User: How can a nanobody grip a site that mixes exposed hydrophobic side chains with charged and polar ones? The target is a bacterial YdhG-like domain-containing protein.

Target sequence: MNANPDSVVEQVFTSYPVGIREPLLELRALIIEVAAATEGVGPLTETLKWGQPSYLTEQSKSGTTVRIDQFDEGHVAVLVNCQTTLIETARIAFPDLTYSKSRAIVLPTSDELPRDELGLFIAMALTYKLRK

Starting nanobody: QVQLQESGGGLVQAGGSLRLSCTASGRTDDIYYMGWFRQAPGKDREFVAAINVIRGYTDNAGSVKGRFTISRDNAKNTVYLQMNSLKPEDTAVYYCAALEDPLIDSRNDFKYWGQGTQVTVSS

Modelled complex:
């Protein structure tokens, strides 16, 4: 992961309510884990876009940006560019997950994260440009 | 379903300051982002600044970073653009914009637009 002024991103994580922060930190860890385990992805850049923690494949250019954020009081989200086919593909592969428009998987904080499904989705996002 | 009204534009000398206001009305409880764009004659509309009105985080275009500050007053459904150290290059029509979706992807997602207010910076 490329170094970026982490004090700003860390401040954003600290600003979330505890019930939101913990699942978002788990998502962050999963994104990093998947990137390390997926050939062609290389180091991620962590930054903010629109105040949202964002994970870019700047060096390899292998994929599309993955973002995470609070959705509402009881939900977090994994976001991707709405012009990709990623959410369309995910609706078919994981029909029991909840989605918003063509840009997000929406996840209740009351449940454990569906790590297997999310890991596959994140890998698809981080290699999106390699499959074209 | 959301209406935006800008105010505060006008003529100002280079080096001066102006504060733009944008008040939202209608179905405002779903607004997550408000922002400012500007368009100079013969140029494309460009992003200036935005704020997440729920969480307070802001983003500014590089060309105005350090000189312009966006802020909010949620009780009034209003955002402000404080413009300092104004330059003739800042001359443009300034548009307020809003988005009712917490999941913004890009500046192209902004859905509601005001009619614009003219800012003219003389040398």
């Amino acid at each position: 992961m490329n170094a970026n002024p982490d004090s700003v991103v860390e401040q954003v994580f600290t600003s979330y309510p505890v019930g939101i922060r913990e699942p978002l930190l788990e998502l962050r860890a999963l994104i990093i884990e998947v990137a390390a385990a997926t050939e062609g992805v290389g180091p991620l850049t962590e930054t903010l876009k629109w105040g949202q923690p964002s994970y870019l494949t700047e060096q390899s250019k292998s994929g599309t940006t993955v973002r995470i954020d609070q959705f509402d009081e009881g939900h977090v989200a994994v976001l991707v560019n709405c012009q990709t086919t990623l959410i369309e593909t995910a609706r078919i592969a994981f029909p029991d997950l909840t989605y918003s428009k063509s840009r997000a998987i929406v996840l209740p904080t009351s449940d454990e994260l569906p790590r297997d499904e999310l890991g596959l989705f994140i890998a698809m996002a981080l290699t999106y440009k390699l499959r074209k | 379903q959301v209406q935006l009204q800008e105010s505060g534009g006008g003529l100002v000398q280079a080096g001066g300051s102006l504060r733009l206001s944008c008040t939202a009305s209608g179905r405002t409880d779903d607004i997550y982002y408000m922002g400012w764009f500007r368009q100079a004659p013969g140029k494309d509309r460009e992003f200036v600044a935005a704020i997440n009105v729920i969480r307070g985080y802001t983003d500014n275009a590089g060309s105005v970073k350090g000189r312009f500050t966006i802020s909010r007053d949620n009780a009034k459904n209003t955002v402000y653009l404080q413009m300092n150290s104004l330059k003739p290059e800042d001359t443009a029509v300034y548009y307020c914009a809003a988005l009712e979706d917490p999941l913004i992807d890009s500046r192209n997602d902004f859905k509601y637009w005001g009619q614009g207010t003219q800012v003219t910076v003389s040398s």

Model: It has to cover the nonpolar surface while giving any polar groups it buries a partner to replace water. All structures and binding outcomes here are computational estimates, not measurements. Numbering runs sequentially along each chain, without an antibody scheme. Each candidate is built on and compared with the reference, the best design so far.

User: What does Y57D do in CDR2?

Model: It scores below the reference. Binder Tyr57 lies against target Gly51, and with aspartate no reliable pose emerges. A short, charged side chain probably cannot replace a ring covering exposed backbone.

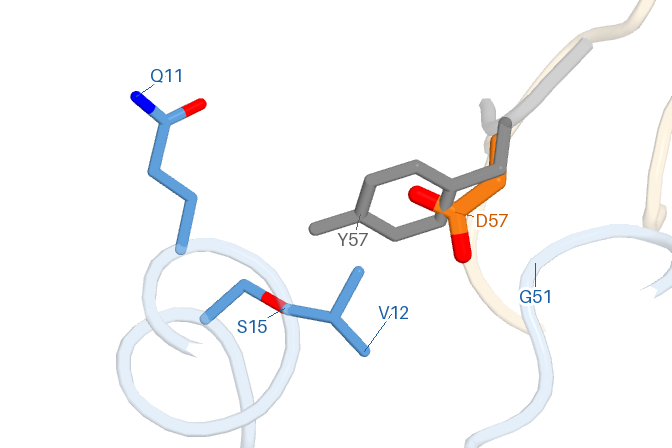
Y57D near target Val12, Ser15 and Gly51, with the old side chain gray, the new one orange and target residues blue. These views use one predicted model apiece and draw its polar contacts as dashes; the text follows the consensus of the predictions, so the two can differ.

User: And I104Y in CDR3?

Model: Predicted binding is reduced. Binder Ile104 rests on target Trp50 while its backbone hydrogen-bonds to target Arg67. Tyrosine may be too bulky here, although the placement is too uncertain to show its contacts.

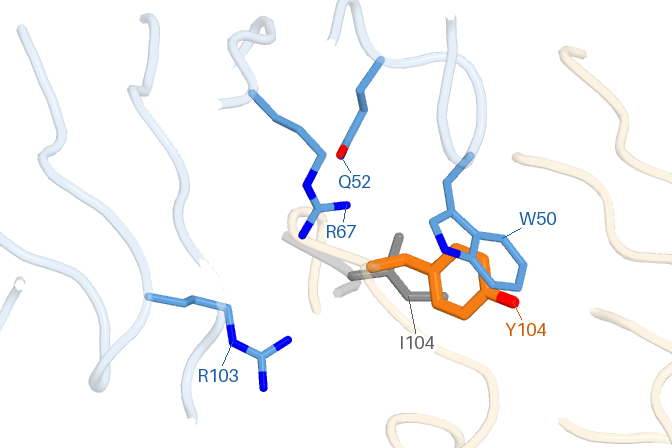
I104Y laid onto the earlier pose, near target Trp50, Gln52 and Arg67.

User: What about Y57K?

Model: This ranks worse, and the complex is again poorly defined. Neither charge replaces the tyrosine against target Gly51, which suggests that its flat, uncharged surface is what matters.

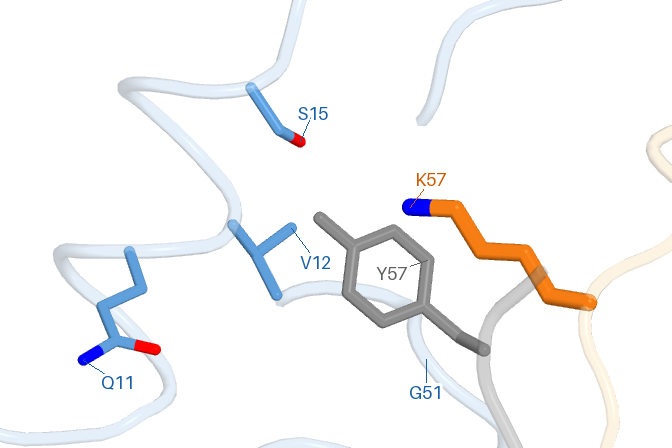
Y57K beside target Gln11, Val12, Ser15 and Gly51.

User: How does Y33F in CDR1 fare?

Model: It scores above the reference and replaces it. Removing the hydroxyl gives up a hydrogen bond to target Gln52, but the ring now packs against target Trp50. That nonpolar contact seems to be worth more, even though binder Leu103 loses touch with target Ala104.

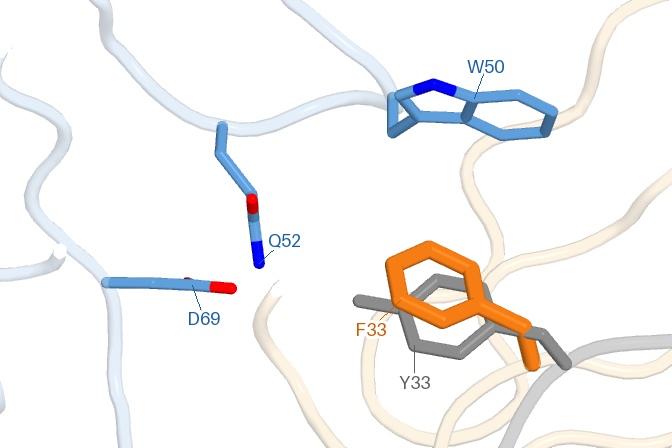
Y33F with target Trp50, Gln52 and Asp69.

User: What happens with R55K+Y57K+L103H?

Model: Predicted binding is sharply reduced, with no dependable pose. In the reference, binder Arg55 hydrogen-bonds to target Ser15, Tyr16 and Gly51 and pairs with Asp69. Binder Tyr57 covers target Leu48 and Gly51, and binder Leu103 meets target Leu79 and Arg103. Y57K is unfavorable alone, but the share of each substitution here is unknown.

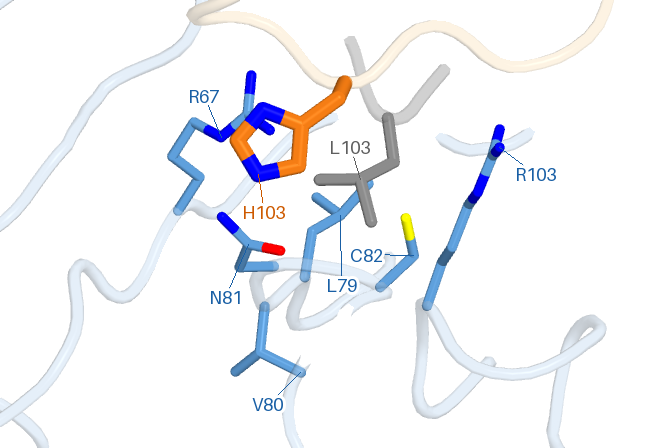
L103H laid onto the earlier pose, near target Arg67, Leu79 and Arg103.

User: What about R107Y in CDR3?

Model: It ranks about level, so the reference stays. Arginine and tyrosine both lie against target Trp50, and binder Ala50 now touches that ring too. Either flat group apparently serves.

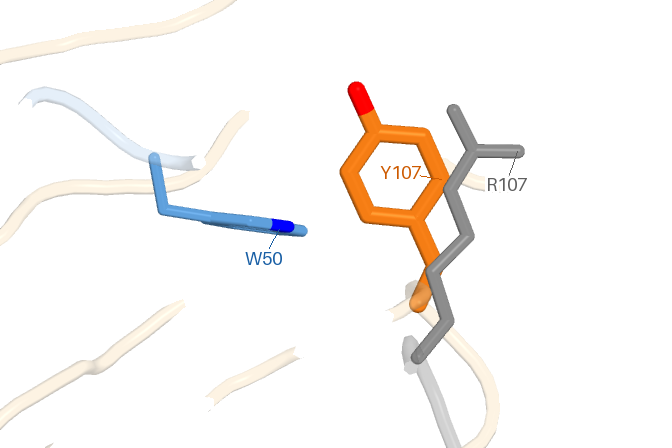
R107Y beside target Trp50.

User: And P102I, in the same loop?

Model: Predicted binding is improved, making this the reference. Isoleucine keeps proline's backbone hydrogen bond to target Gln52 and its contact with Phe71, and also reaches Leu79. Fuller coverage of this hydrophobic patch may explain the gain. Nearby contacts rearrange too: target Lys101 loses its salt bridge to binder Asp101 and gains a bond to the backbone of binder Glu100.

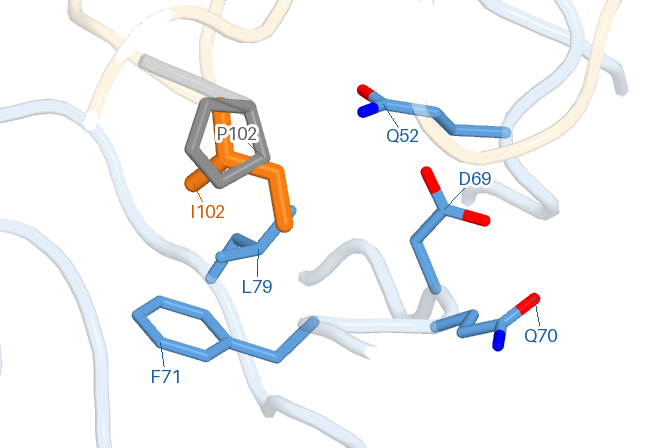
P102I with target Gln52, Phe71 and Leu79.

User: Does E100L change anything?

Model: Predicted binding is essentially unchanged, and the substitution is not kept. Leucine retains the backbone hydrogen bond to target Lys101 but cannot form glutamate's salt bridge. That ion pair seems to add little, perhaps because water competes for it.

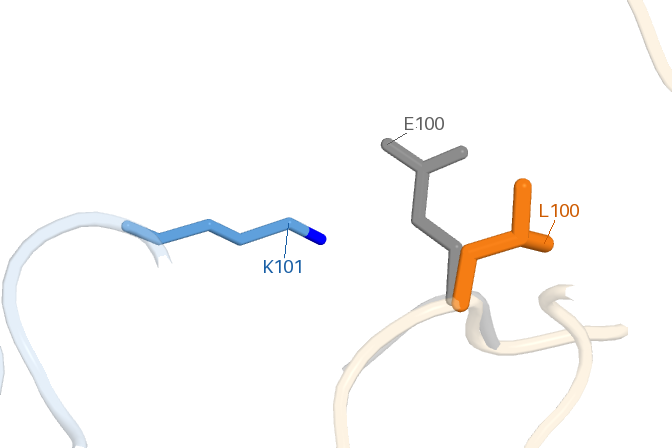
E100L beside target Lys101.

User: What does R107Y do now that the binder has Ile102?

Model: It again scores about even, leaving the reference in place. Tyrosine takes over arginine's contact with target Trp50, and added packing between binder Arg55 and target Asp69 brings no evident benefit.

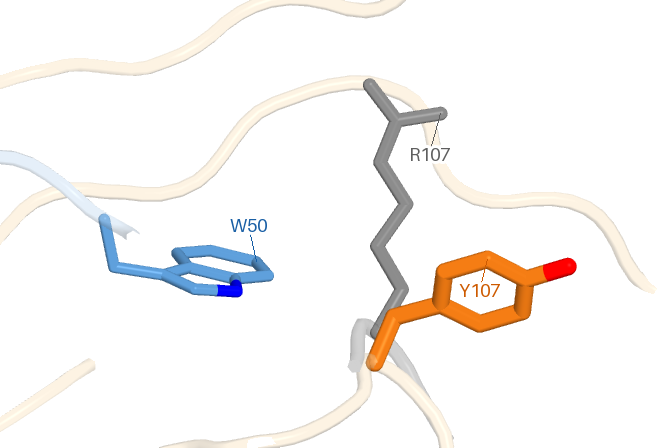
R107Y against target Trp50 in the Ile102 background.

User: How about E100G+D101T+R107H?

Model: The combination ranks better and is carried forward. Binder Gly100 and Thr101 make no persistent target contact, giving up salt bridges to target Lys101 and Arg103, while binder His107 still lies on target Trp50. The pose shifts: binder Asn52 now hydrogen-bonds to the backbone of target Trp50, and binder Arg55 trades its bond to target Gly51 for Ser15 and Gln70. The new seating may be the benefit, but no single substitution can be credited.

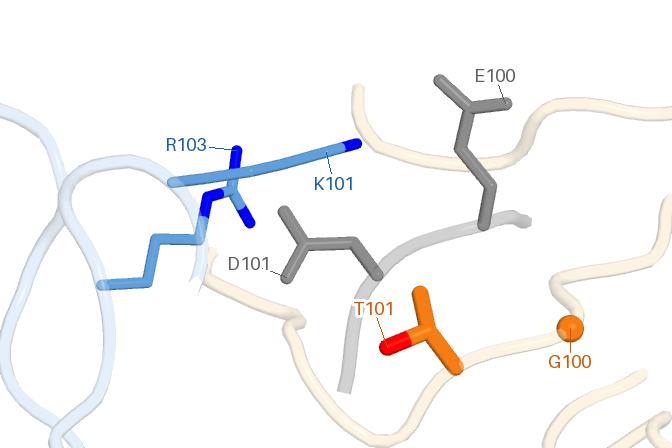
E100G and D101T near target Lys101 and Arg103.

User: What about D105S in CDR3?

Model: It scores far below the reference. Binder Asp105 forms salt bridges with target Arg67 and Arg103, packs against Asn81 and hydrogen-bonds to the backbone of Cys82. Serine only grazes this area. Being shorter and neutral, it presumably leaves the arginines without a partner charge.

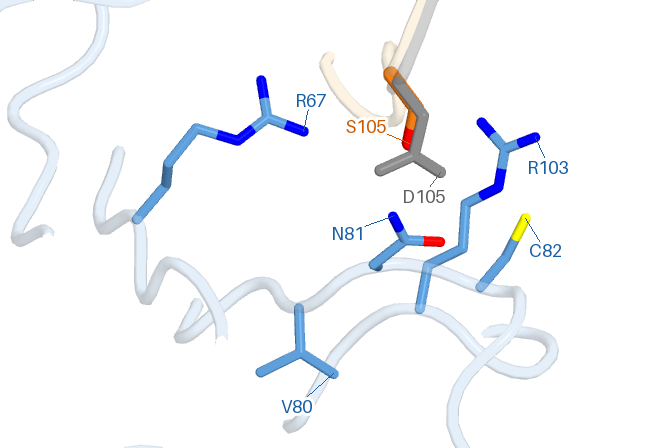
D105S among target Arg67, Asn81, Cys82 and Arg103.

User: And R55L in CDR2?

Model: Predicted binding is greatly reduced. Leucine keeps arginine's packing against target Tyr16 but loses the hydrogen bonds to Ser15 and Gln70. The position appears to need a long side chain with a polar tip.

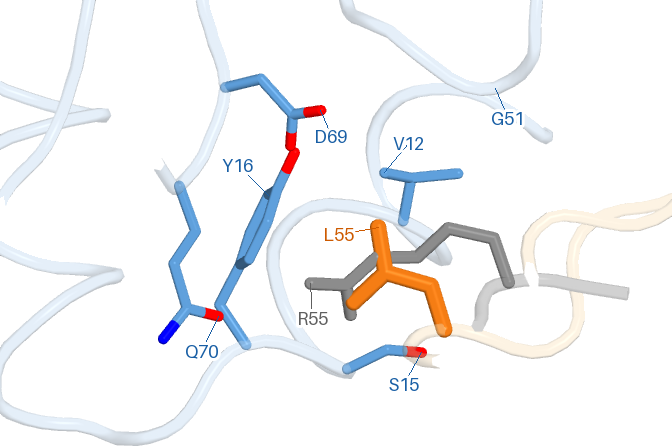
R55L near target Ser15, Tyr16 and Gln70.

User: How does N52I, also in CDR2, compare?

Model: It ranks worse. Isoleucine cannot make asparagine's hydrogen bond to the backbone of target Trp50, and merely brushes Trp50 and Gly51. Binder Arg55 also switches from target Ser15 and Gln70 to Gly51 and Asp69, so the small amide may help position the loop.

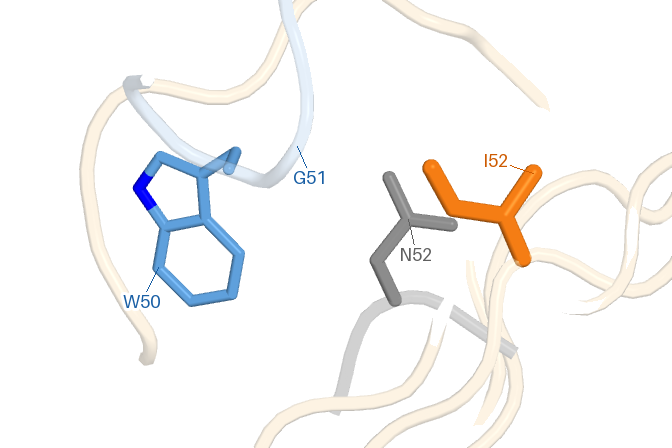
N52I beside target Trp50 and Gly51.

User: What does Y32K do in CDR1?

Model: It scores above the reference and takes its place. Binder Tyr32 only skims target Phe71, and lysine has no lasting target contact, so the contacts do not explain the gain.

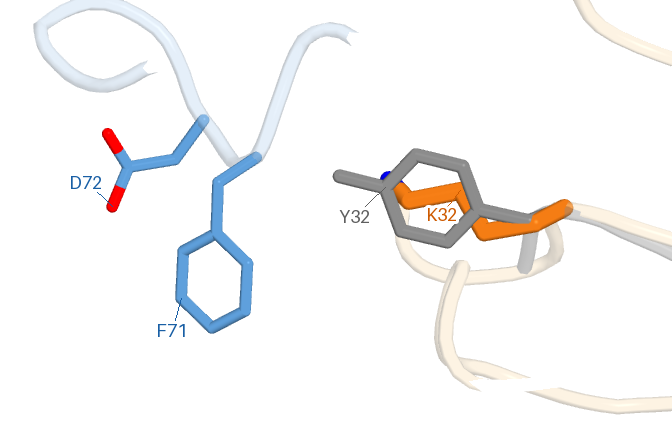
Y32K near target Phe71 and Asp72.

User: What about L103W in CDR3?

Model: It ranks much worse. Binder Leu103 packs against target Arg103 and bonds to it through the backbone. Tryptophan reaches further, to target Arg67, Leu79, Val80 and Asn81, but loses that bond. Binder Phe33 and Asn52 also leave target Trp50, suggesting that the large ring levers the interface out of position.

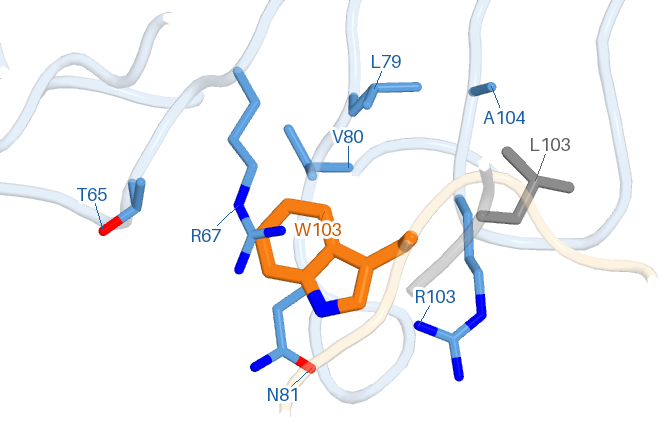
L103W among target Arg67, Leu79, Val80, Asn81 and Arg103.

User: And I54P in CDR2?

Model: Predicted binding is improved, and this becomes the reference. Neither residue touches the target consistently, and binder Arg55 loses its bond to target Gln70. Proline might stiffen the loop in a useful shape, but the contacts give no explanation.

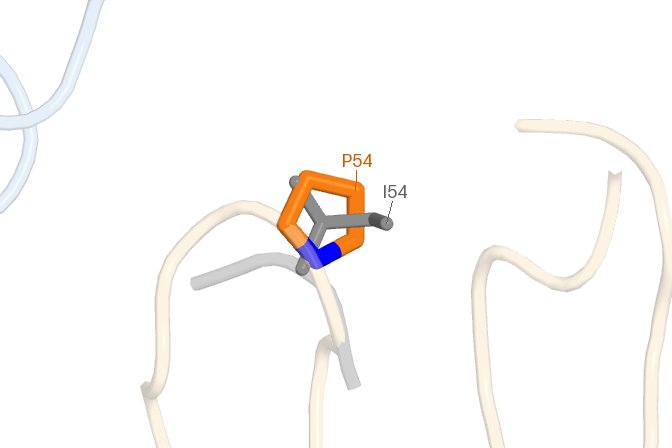
I54P, with no target residue close enough to be drawn.

User: What happens with I104F?

Model: It scores far below the reference. Phenylalanine keeps isoleucine's contact with target Trp50 and the backbone bond to Arg67. Around it, binder Phe47 and Ala50 gain contact with target Trp50 while binder Phe110 loses it, and binder Asp105 stops packing against target Asn81. Together with I104Y, this suggests that an aromatic ring here disturbs its neighbors.

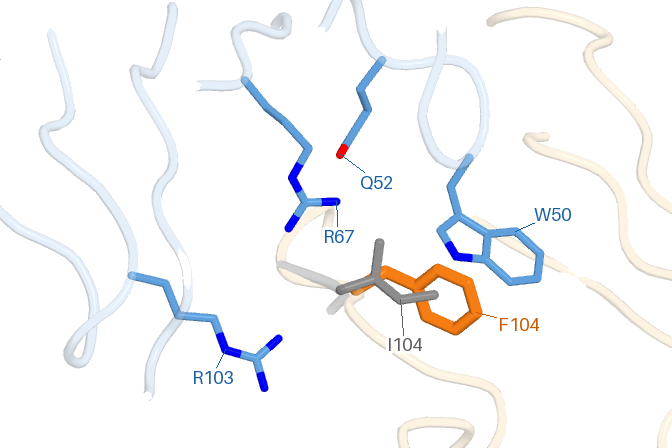
I104F with target Trp50, Gln52, Arg67 and Arg103.

User: Which design comes out best overall?

Model: The one carrying Y32K+Y33F+I54P+E100G+D101T+P102I+R107H. It ranks far better than the start, and its interface is predicted with confidence.

Final nanobody: QVQLQESGGGLVQAGGSLRLSCTASGRTDDIKFMGWFRQAPGKDREFVAAINVPRGYTDNAGSVKGRFTISRDNAKNTVYLQMNSLKPEDTAVYYCAALGTILIDSHNDFKYWGQGTQVTVSS

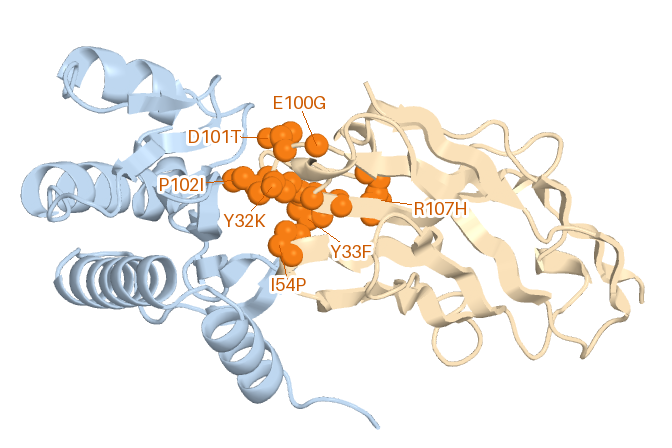
The whole final complex, with the target pale blue, the binder pale orange and side chains that differ from the start as orange spheres.

User: So what does this target want from a binder?

Model: The predictions favor surrounding target Trp50 with binder Phe33, Ile104, Phe110 and a flat group at 107, with binder Asn52 bonding to its backbone. They favor a branched hydrophobic residue at binder 102, over target Phe71 and Leu79, and an aromatic ring at 57, over target Val8, Leu48 and Gly51.

The main polar anchors are binder Asp105, pairing with target Arg67 and Arg103, and binder Arg55, reaching target Ser15 and Tyr16. Binder Asp109 also pairs with target Arg103, though it is not varied here, whereas salt bridges from binder 100 and 101 appear dispensable.

The predictions disfavor charge at binder 57, removing the polar groups at 52, 55 or 105, and putting bulky aromatics in place of Leu103 or Ile104, where preserving the fit seems to matter more than adding surface.